# Shaping a minibinder for an archaeal polyketide cyclase/dehydrase

The target, a polyketide cyclase/dehydrase from Archaea: MTVRVERTIEIAAPPERVWEFIADPGKRARPISVVDSFEVHDDTHATWHLSLPLPLVNRTITVETEDTERDPPNHVEFVGRSRVMRVVGEHDLEAVGEGTRLTNRFTVEGKLPGVERFFERNLDDELDNLETEIRRESEIEV

The starting binder, 75 residues long: DDDEVVEEFIRIARQLIRAAPPGNREIRRFLRAILRYVKRLQRESRRRGERVSFRALLVILMILEEVAEEIEEAQ

In silico complex, binder last:
């Protein structure tokens, strides 16, 4: 299956502040209860080890990530790969007044059919969460 | 909605349990543990009125895809 999702949102923060949040692998990983560990190899490469908090499910998923294009604070493209899934993501940041127009694109490729609606709904929810977190951080620093 | 998505994951897990090689009890035990966890996430979501965590479901999906691949390769 292949799923593509795109969403544009407006953030009341300058692009440099939005960039600091979205380009930091540690901040991306922070709200994830299923991340056992991650290794940052350099600014553009990381390895994530994911598992479920279950005694009988001791399988670890390894995801390799790479930033394939990087133009701070305007654009990043990244790829995440596991053995069975591939994700390509893009963030485009455009200054609009004192704020940012953030366009997010995700393409997900996997083997199991019937999961497209899961990705379509949940990638939109992740973008809502991102906007909330950025807004919360911006208001704190005022 | 969450119930529809979670029920699809439950269906996938059950199909994989049926497809698992007869002699591989480890895969079946593993898939049953995943099935219980998915159902627990659904119950907690209903109790709290909150959506099931996307990232938890994503890891579950990746695991199910790896198991599906392993079963396919065993054929």
């Amino acid at each position: 299956m292949t799923v593509r999702v795109e969403r544009t949102i407006e953030i009341a923060a300058p692009p440099e502040r939005v960039w600091e949040f979205i380009a930091d692998p540690g901040k991306r990983a922070r709200p994830i209860s299923v991340v056992d560990s991650f290794e940052v190899h350099d600014d553009t490469h990381a390895t994530w080890h994911l598992s479920l908090p279950l005694p009988l499910v001791n399988r670890t998923i390894t995801v390799e990530t790479e930033d394939t294009e990087r133009d701070p604070p305007n654009h990043v493209e990244f790829v995440g790969r596991s053995r069975v899934m591939r994700v390509v993501g893009e963030h485009d940041l455009e200054a609009v007044g004192e704020g940012t127009r953030l366009t997010n694109r995700f393409t997900v490729e996997g083997k199991l059919p019937g999961v497209e609606r899961f990705f379509e709904r949940n990638l939109d929810d992740e973008l809502d969460n991102l906007e909330t977190e950025i807004r919360r951080e911006s208001e704190i620093e005022v | 909605d969450d119930d529809e998505v979670v029920e699809e994951f439950i269906r996938i897990a059950r199909q994989l349990i049926r497809a698992a090689p007869p002699g591989n009890r480890e895969i079946r035990r593993f898939l049953r543990a995943i099935l219980r966890y998915v159902k627990r996430l659904q119950r907690e979501s209903r109790r709290r009125g909150e959506r099931v965590s996307f990232r938890a479901l994503l890891v579950i999906l990746m695991i199910l895809e790896e198991v599906a691949e392993e079963i396919e390769e065993a054929q």

The target's site has a hydrophobic floor, including Leu50, Ile61, Met85 and Phe119, edged by loops and charged side chains. The binder lays helix 3 across it, flanked by helices 1 and 2.

All structures and binding effects here are computed, not measured. Each round mutates the reference, the best design so far. Mutated residues are always the binder's, and their contact partners the target's.

## Along helix 3

Round 1 is I60P+E65P+E70A. Ile60 rests on target Leu52, Glu65 hydrogen-bonds to the backbone of Lys111 and Leu112, and Glu70 pairs with Arg59. This binder is predicted to underperform the reference badly. No reliable pose emerges, probably because prolines, lacking a backbone NH, disrupt helix 3.

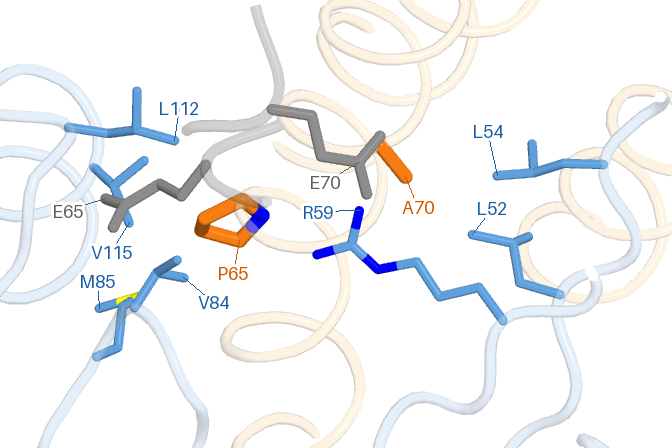
E65P and E70A near target Arg59, Val84 and Leu112, with old side chains gray, new ones orange and target residues blue. Throughout, dashed lines are the polar contacts of just the one model drawn; only those that persist from model to model count as bonds in the text.

Round 2 tries L64G+E69A. Leu64 grazes target Leu112, and Glu69 forms a salt bridge with Lys111. With these mutations, the binder is expected to bind worse. Its placement becomes uncertain; a helix loosened by glycine or the missing charge could be responsible.

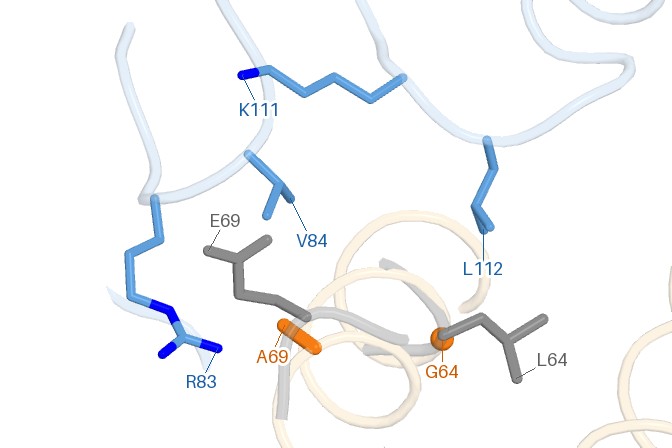
L64G and E69A near target Lys111 and Leu112.

Round 3 brings A33K+L61Y. Ala33, on helix 2, skims the target's Leu54–Val57 loop, while Leu61 sits against Met85, Val115, Phe118 and Phe119. Predicted binding moves upward, and both mutations stay. Lys33 only brushes Leu56, but Tyr61 reaches Met1 and hydrogen-bonds to Leu112's backbone. A hydrophobic ring with a polar tip plausibly suits this boundary, though neither mutation is tested alone.

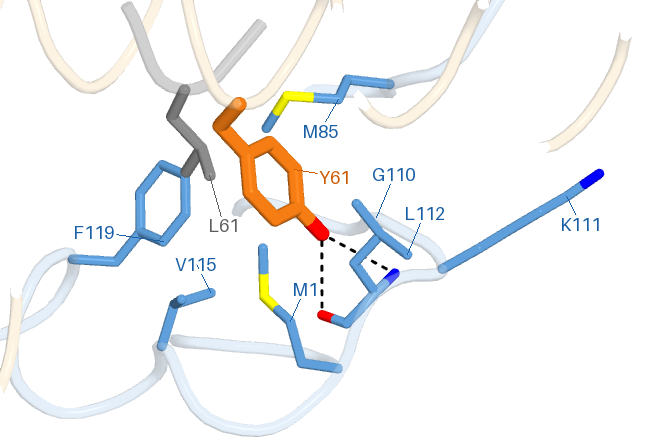
L61Y among target Met1, Met85, Leu112 and Phe119.

Round 4 is E73A, late in helix 3, where Glu73 has no steady partner. It renders the binder neither more nor less potent in the prediction, so the reference stands. Alanine finds no partner either, suggesting the position matters little in this design.

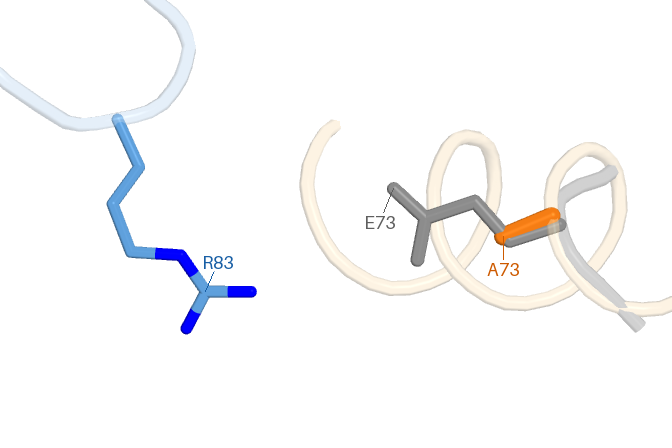
E73A near target Arg83.

## The hydrophobic floor and its rim

Round 5 combines R55K+V59T+I63Y. Arg55 pairs with target Asp36, Val59 lies on Leu50, Ser51 and Leu52, and Ile63 touches Arg59. The set appears inconsequential for predicted binding and is dropped. Lys55 keeps the salt bridge, Thr59 loses Leu50, and Tyr63 hydrogen-bonds to the backbone of Leu52 and Arg59. Gains and losses may cancel.

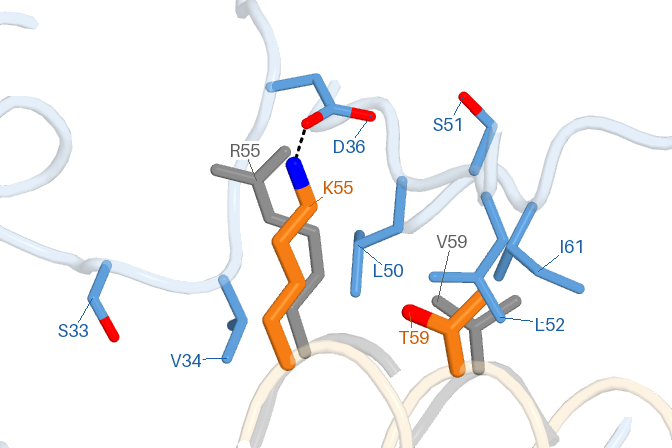
R55K and V59T near target Asp36, Leu50 and Leu52.

Round 6 tests I60M+M62R+E70Q. Ile60 contacts target Leu52, Met62 nestles against Ile61 and Met85, and Glu70 now pairs with Arg83. In silico, this looks like a severe downgrade. The binder has no dependable pose, and burying arginine's charge on the hydrophobic floor is the likeliest cause.

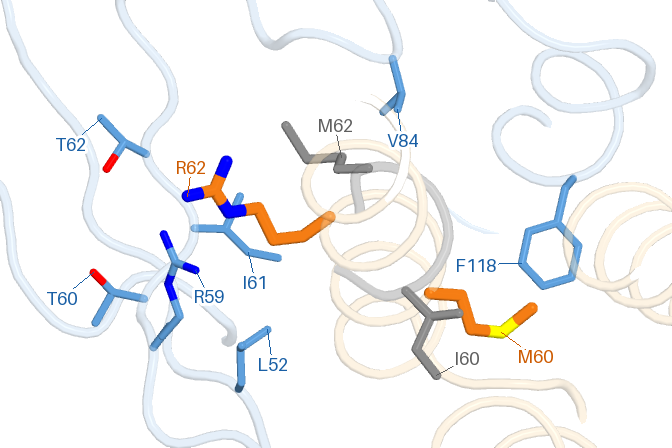
M62R and I60M near target Leu52, Ile61 and Val84.

Round 7 is A56V+E65D+E69R. Ala56 skims target Leu52 and Pro53, Glu65 bonds to the Lys111–Leu112 backbone, and Glu69 bridges Arg83 and Lys111. The variant is predicted to underperform the reference. Val56 meets Val34, Asp65 loses the backbone bonds, and Arg69 puts positive charge beside Lys111, where repulsion probably costs something.

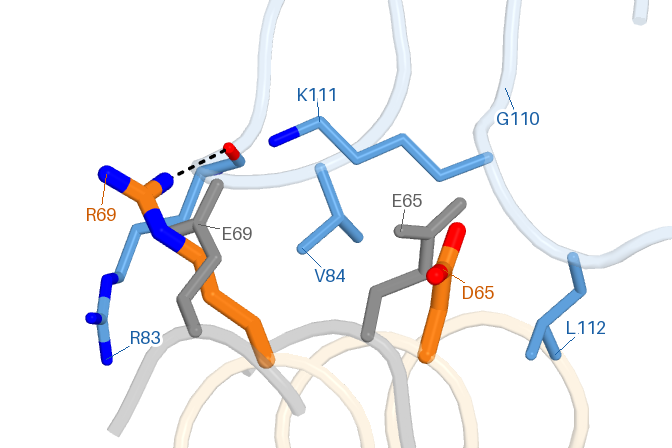
E65D and E69R near target Arg83, Lys111 and Leu112.

Round 8 makes V5W+R55F+V59A. Val5, on helix 1, touches target Phe118, Arg55 pairs with Asp36, and Val59 covers Leu50 through Leu52. Once these are made, modelled binding is weaker. Trp5 still meets Phe118, but Phe55 shifts to Glu126 and Ala59 to Val34. Losing the salt bridge and valine's packing may let the binder slide.

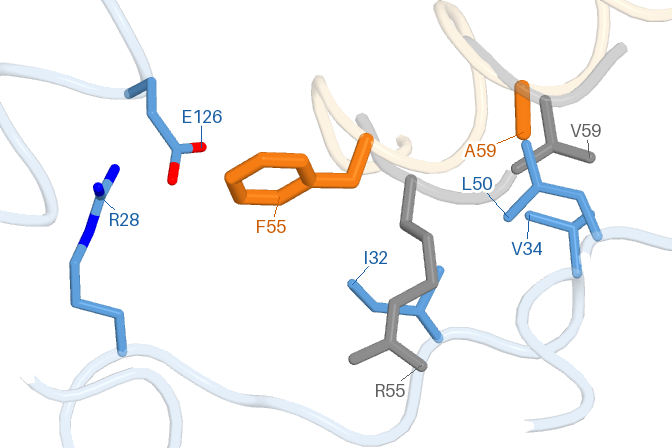
R55F and V59A near target Val34, Leu50 and Glu126, with the old binder laid onto the new pose.

Round 9 is L58F alone. Leu58 sits among target Val34, Leu50, Met85 and Phe119. The predicted direction of binding is upward, and this becomes the reference. Phe58 has the same neighbours, so its larger ring probably fills their hydrophobic pocket more completely.

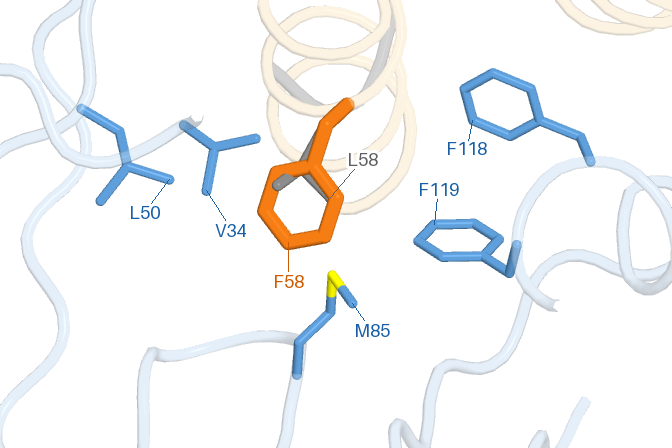
L58F among target Val34, Leu50, Met85 and Phe119.

## The target's loops and the flanking helices

Round 10 pairs I63W+E65V. Ile63 touches target Arg59 and Ile61, while Glu65 holds its backbone bonds to Lys111 and Leu112. The pair leaves predicted potency about unchanged and is not kept. Trp63 spreads onto Leu52, Leu54 and Val57, while Val65 packs without hydrogen bonds. Either the effects offset or those bonds are worth little.

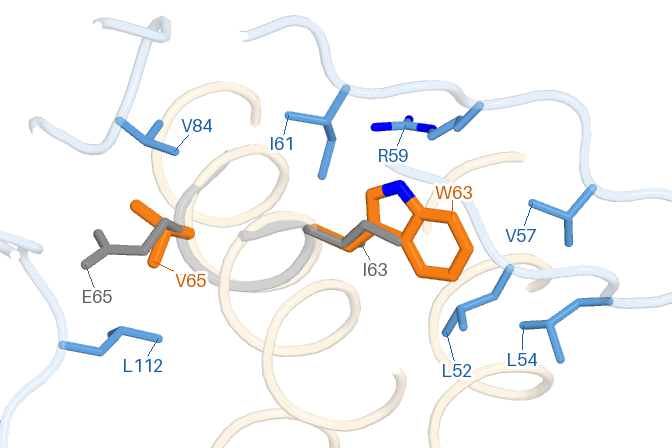
I63W and E65V near target Leu52, Arg59 and Leu112.

Round 11 tries Y37E+A56F+E65A. Tyr37, on helix 2, lies on target Leu52 and Leu54, Ala56 grazes Leu52, and Glu65 grips the Lys111–Leu112 backbone. The trio appears neutral for computed binding, so the reference holds. Glu37 nearly loses contact, but Phe56 takes over both leucines. Alongside Ala65, the binder's Tyr61 gains a bond to Lys111's backbone. Both shifts may compensate.

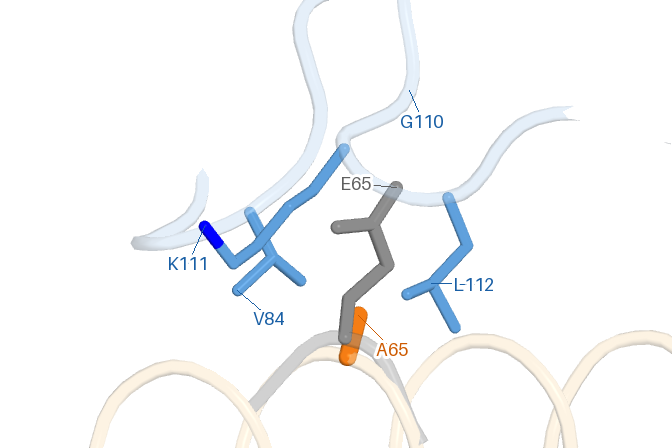
E65A near target Val84, Lys111 and Leu112.

Round 12 is I34W, replacing a helix 2 isoleucine that rests on target Val57. Computationally, it looks like a downgrade. Trp34 hardly reaches Val57, and helix 1 loses contacts with Phe118 and Arg121, suggesting that the bulky ring nudges the whole bundle.

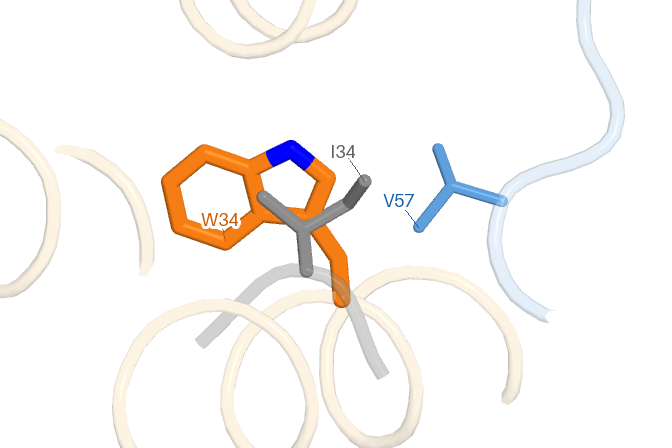
I34W beside target Val57.

Round 13 combines F9L+R55A+F58L. Phe9, on helix 1, contacts target Val115 and Phe118, Arg55 binds Asp36 and Ser51's backbone, and Phe58 occupies its pocket. This binder is expected to underperform the reference. Leu9 has no steady contact, Ala55 loses the polar interactions, and Leu58 leaves Val34 and Leu50. Undoing round 9 likely explains some of the drop.

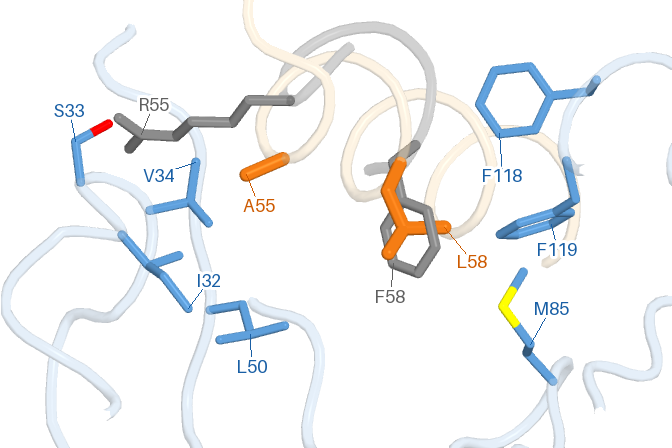
F58L and R55A near target Val34, Leu50 and Met85.

Round 14 is D2E+F30W+A56V. Asp2 pairs with target Arg121, Phe30 on helix 2 covers Val57 and Arg59, and Ala56 skims Leu52. With these in place, predicted binding is worse. Trp30 adds Asn58 and Val56 packs against Leu52 and Pro53, but Glu2 loses the salt bridge. The contacts don't settle the cause.

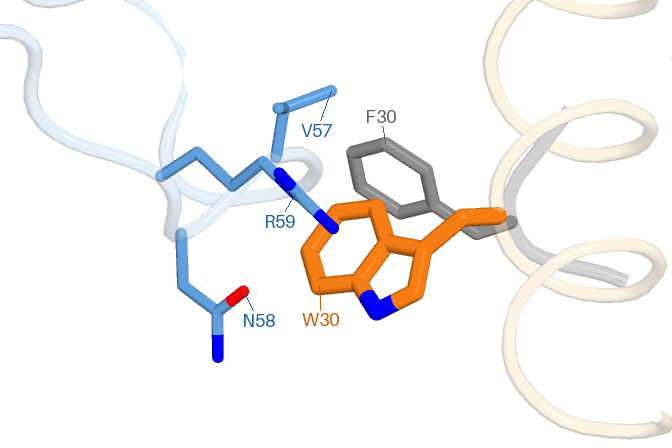
F30W beside target Val57, Asn58 and Arg59.

## The target's helix and the charged edges

Round 15 tests R51D+F54T. Arg51, in the loop before helix 3, bonds to target Asn122 and Asp125 despite lying near Arg121. Phe54 packs against Val34, Phe118, Asn122 and Glu126. Predicted binding heads sharply downward. Asp51 only grazes Arg121, while Thr54 hydrogen-bonds to Asp125 but leaves Val34 and Glu126. That bond apparently cannot replace a ring and a salt bridge.

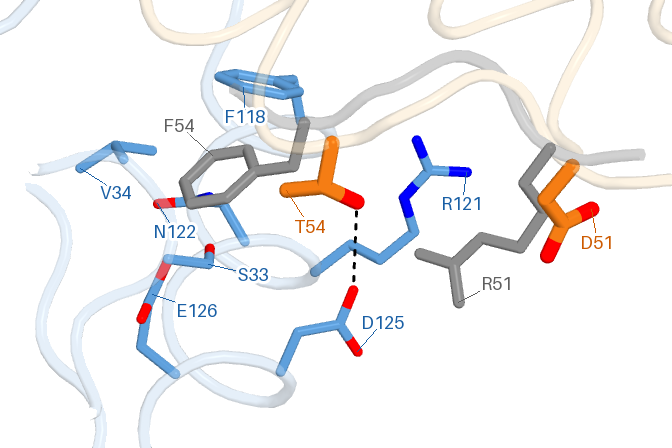
R51D and F54T near target Phe118, Arg121, Asn122 and Asp125.

Round 16 makes R51I+E65D+E66R. Arg51 binds target Asn122 and Asp125, Glu65 holds the Lys111–Leu112 backbone, and Glu66 pairs with Arg59. These render the binder less potent in the model. Asp65 keeps the backbone bonds this time, but Ile51 loses contact and Arg66 sits near Arg83, so lost charge pairing and repulsion are the likelier causes.

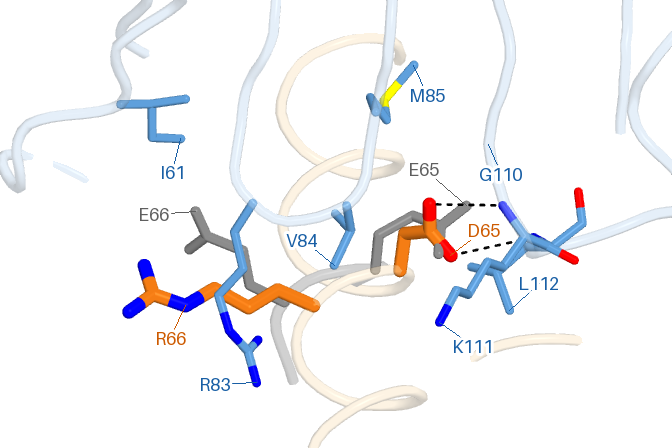
E65D and E66R near target Arg83, Val84 and Lys111.

## Where helix 3 meets the strands and loops

Round 17 is M62L+I63Y+E70D. Met62 contacts target Ile61 and Met85, Ile63 touches Arg59 and Ile61, and Glu70 pairs with Arg59. The set appears beneficial to predicted binding and is carried forward. Leu62 keeps both partners, Tyr63 hydrogen-bonds to the backbone of Leu52 and Arg59, and Asp70 pairs with Arg83. Tyrosine made those bonds in round 5 without a net gain, so its companions probably matter.

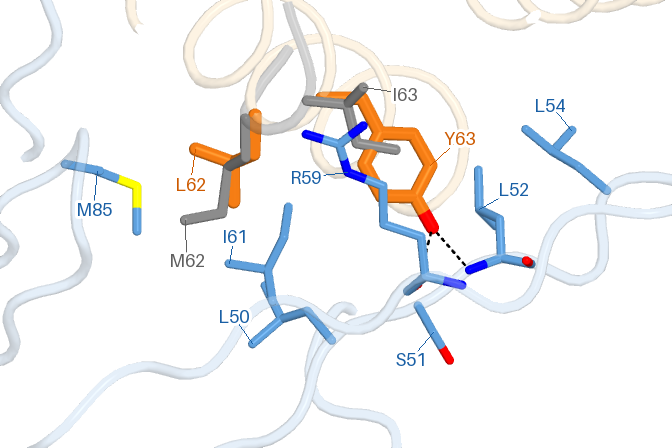
I63Y and M62L near target Leu52, Arg59, Ile61 and Met85.

Round 18 tries Y37F+I60T+E65G. Tyr37 lies on target Leu52 and Leu54, Ile60 on Leu52, and Glu65 against the Lys111–Leu112 backbone. In silico, this looks like an upgrade, and it is kept. Phe37 retains both leucines, while Thr60 and Gly65 make only glancing contact. As in round 11, the binder's Tyr61 bonds to Lys111's backbone and Ala68 packs on Lys111. A small residue at 65 may let this loop approach, though no variant isolates that.

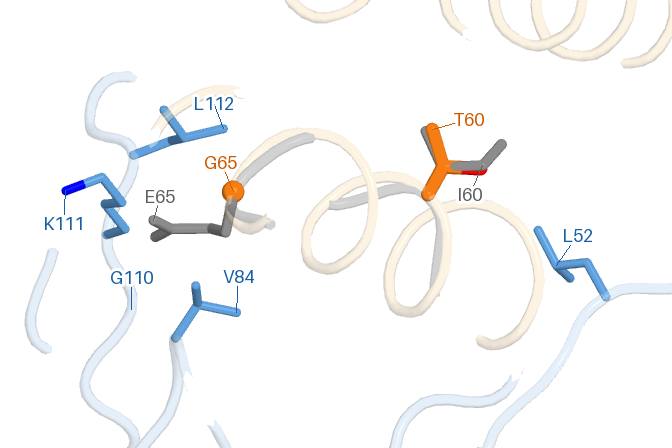
E65G and I60T near target Leu52, Lys111 and Leu112.

## What this target wants

The best design comes from round 18, with a confidently modelled interface and far better predicted binding than the start. It carries A33K+Y37F+L58F+I60T+L61Y+M62L+I63Y+E65G+E70D.

Its sequence: DDDEVVEEFIRIARQLIRAAPPGNREIRRFLRKILRFVKRLQRESRRRGERVSFRALFVTYLYLGEVAEDIEEAQ

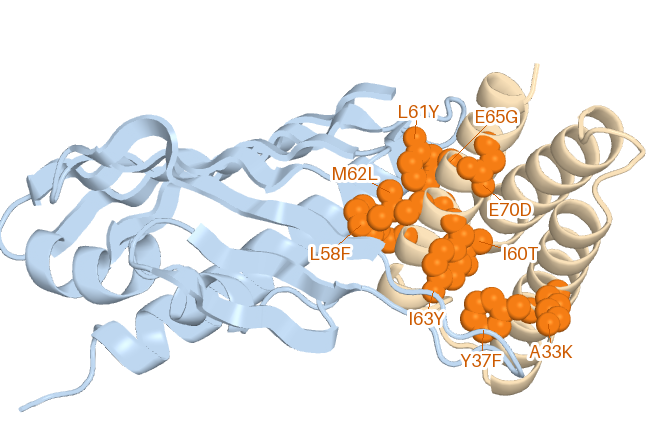
The final complex, with the target pale blue, the binder pale orange and side chains changed from the start as orange spheres.

The predictions favor a hydrophobic face on helix 3, built from binder Phe54, Phe58, Val59 and Leu62. Phe58 is the only gain demonstrated alone. Beside that face they favor tyrosines at 61 and 63, which can both pack and hydrogen-bond to the target's loop backbones. Position 65 can be small, and a ring at 37 covers target Leu52 and Leu54.

At the rim, they favor complementary charges: binder Arg51 for target Asp125, a positive residue at 55 for Asp36, and acids at 66, 69 and 70 for Arg59, Lys111 and Arg83.

They argue against tryptophan at 34 and, on evidence from combined mutations, against prolines in helix 3, buried charge at 62, smaller side chains at 9 and 54, and reversing the rim's charges.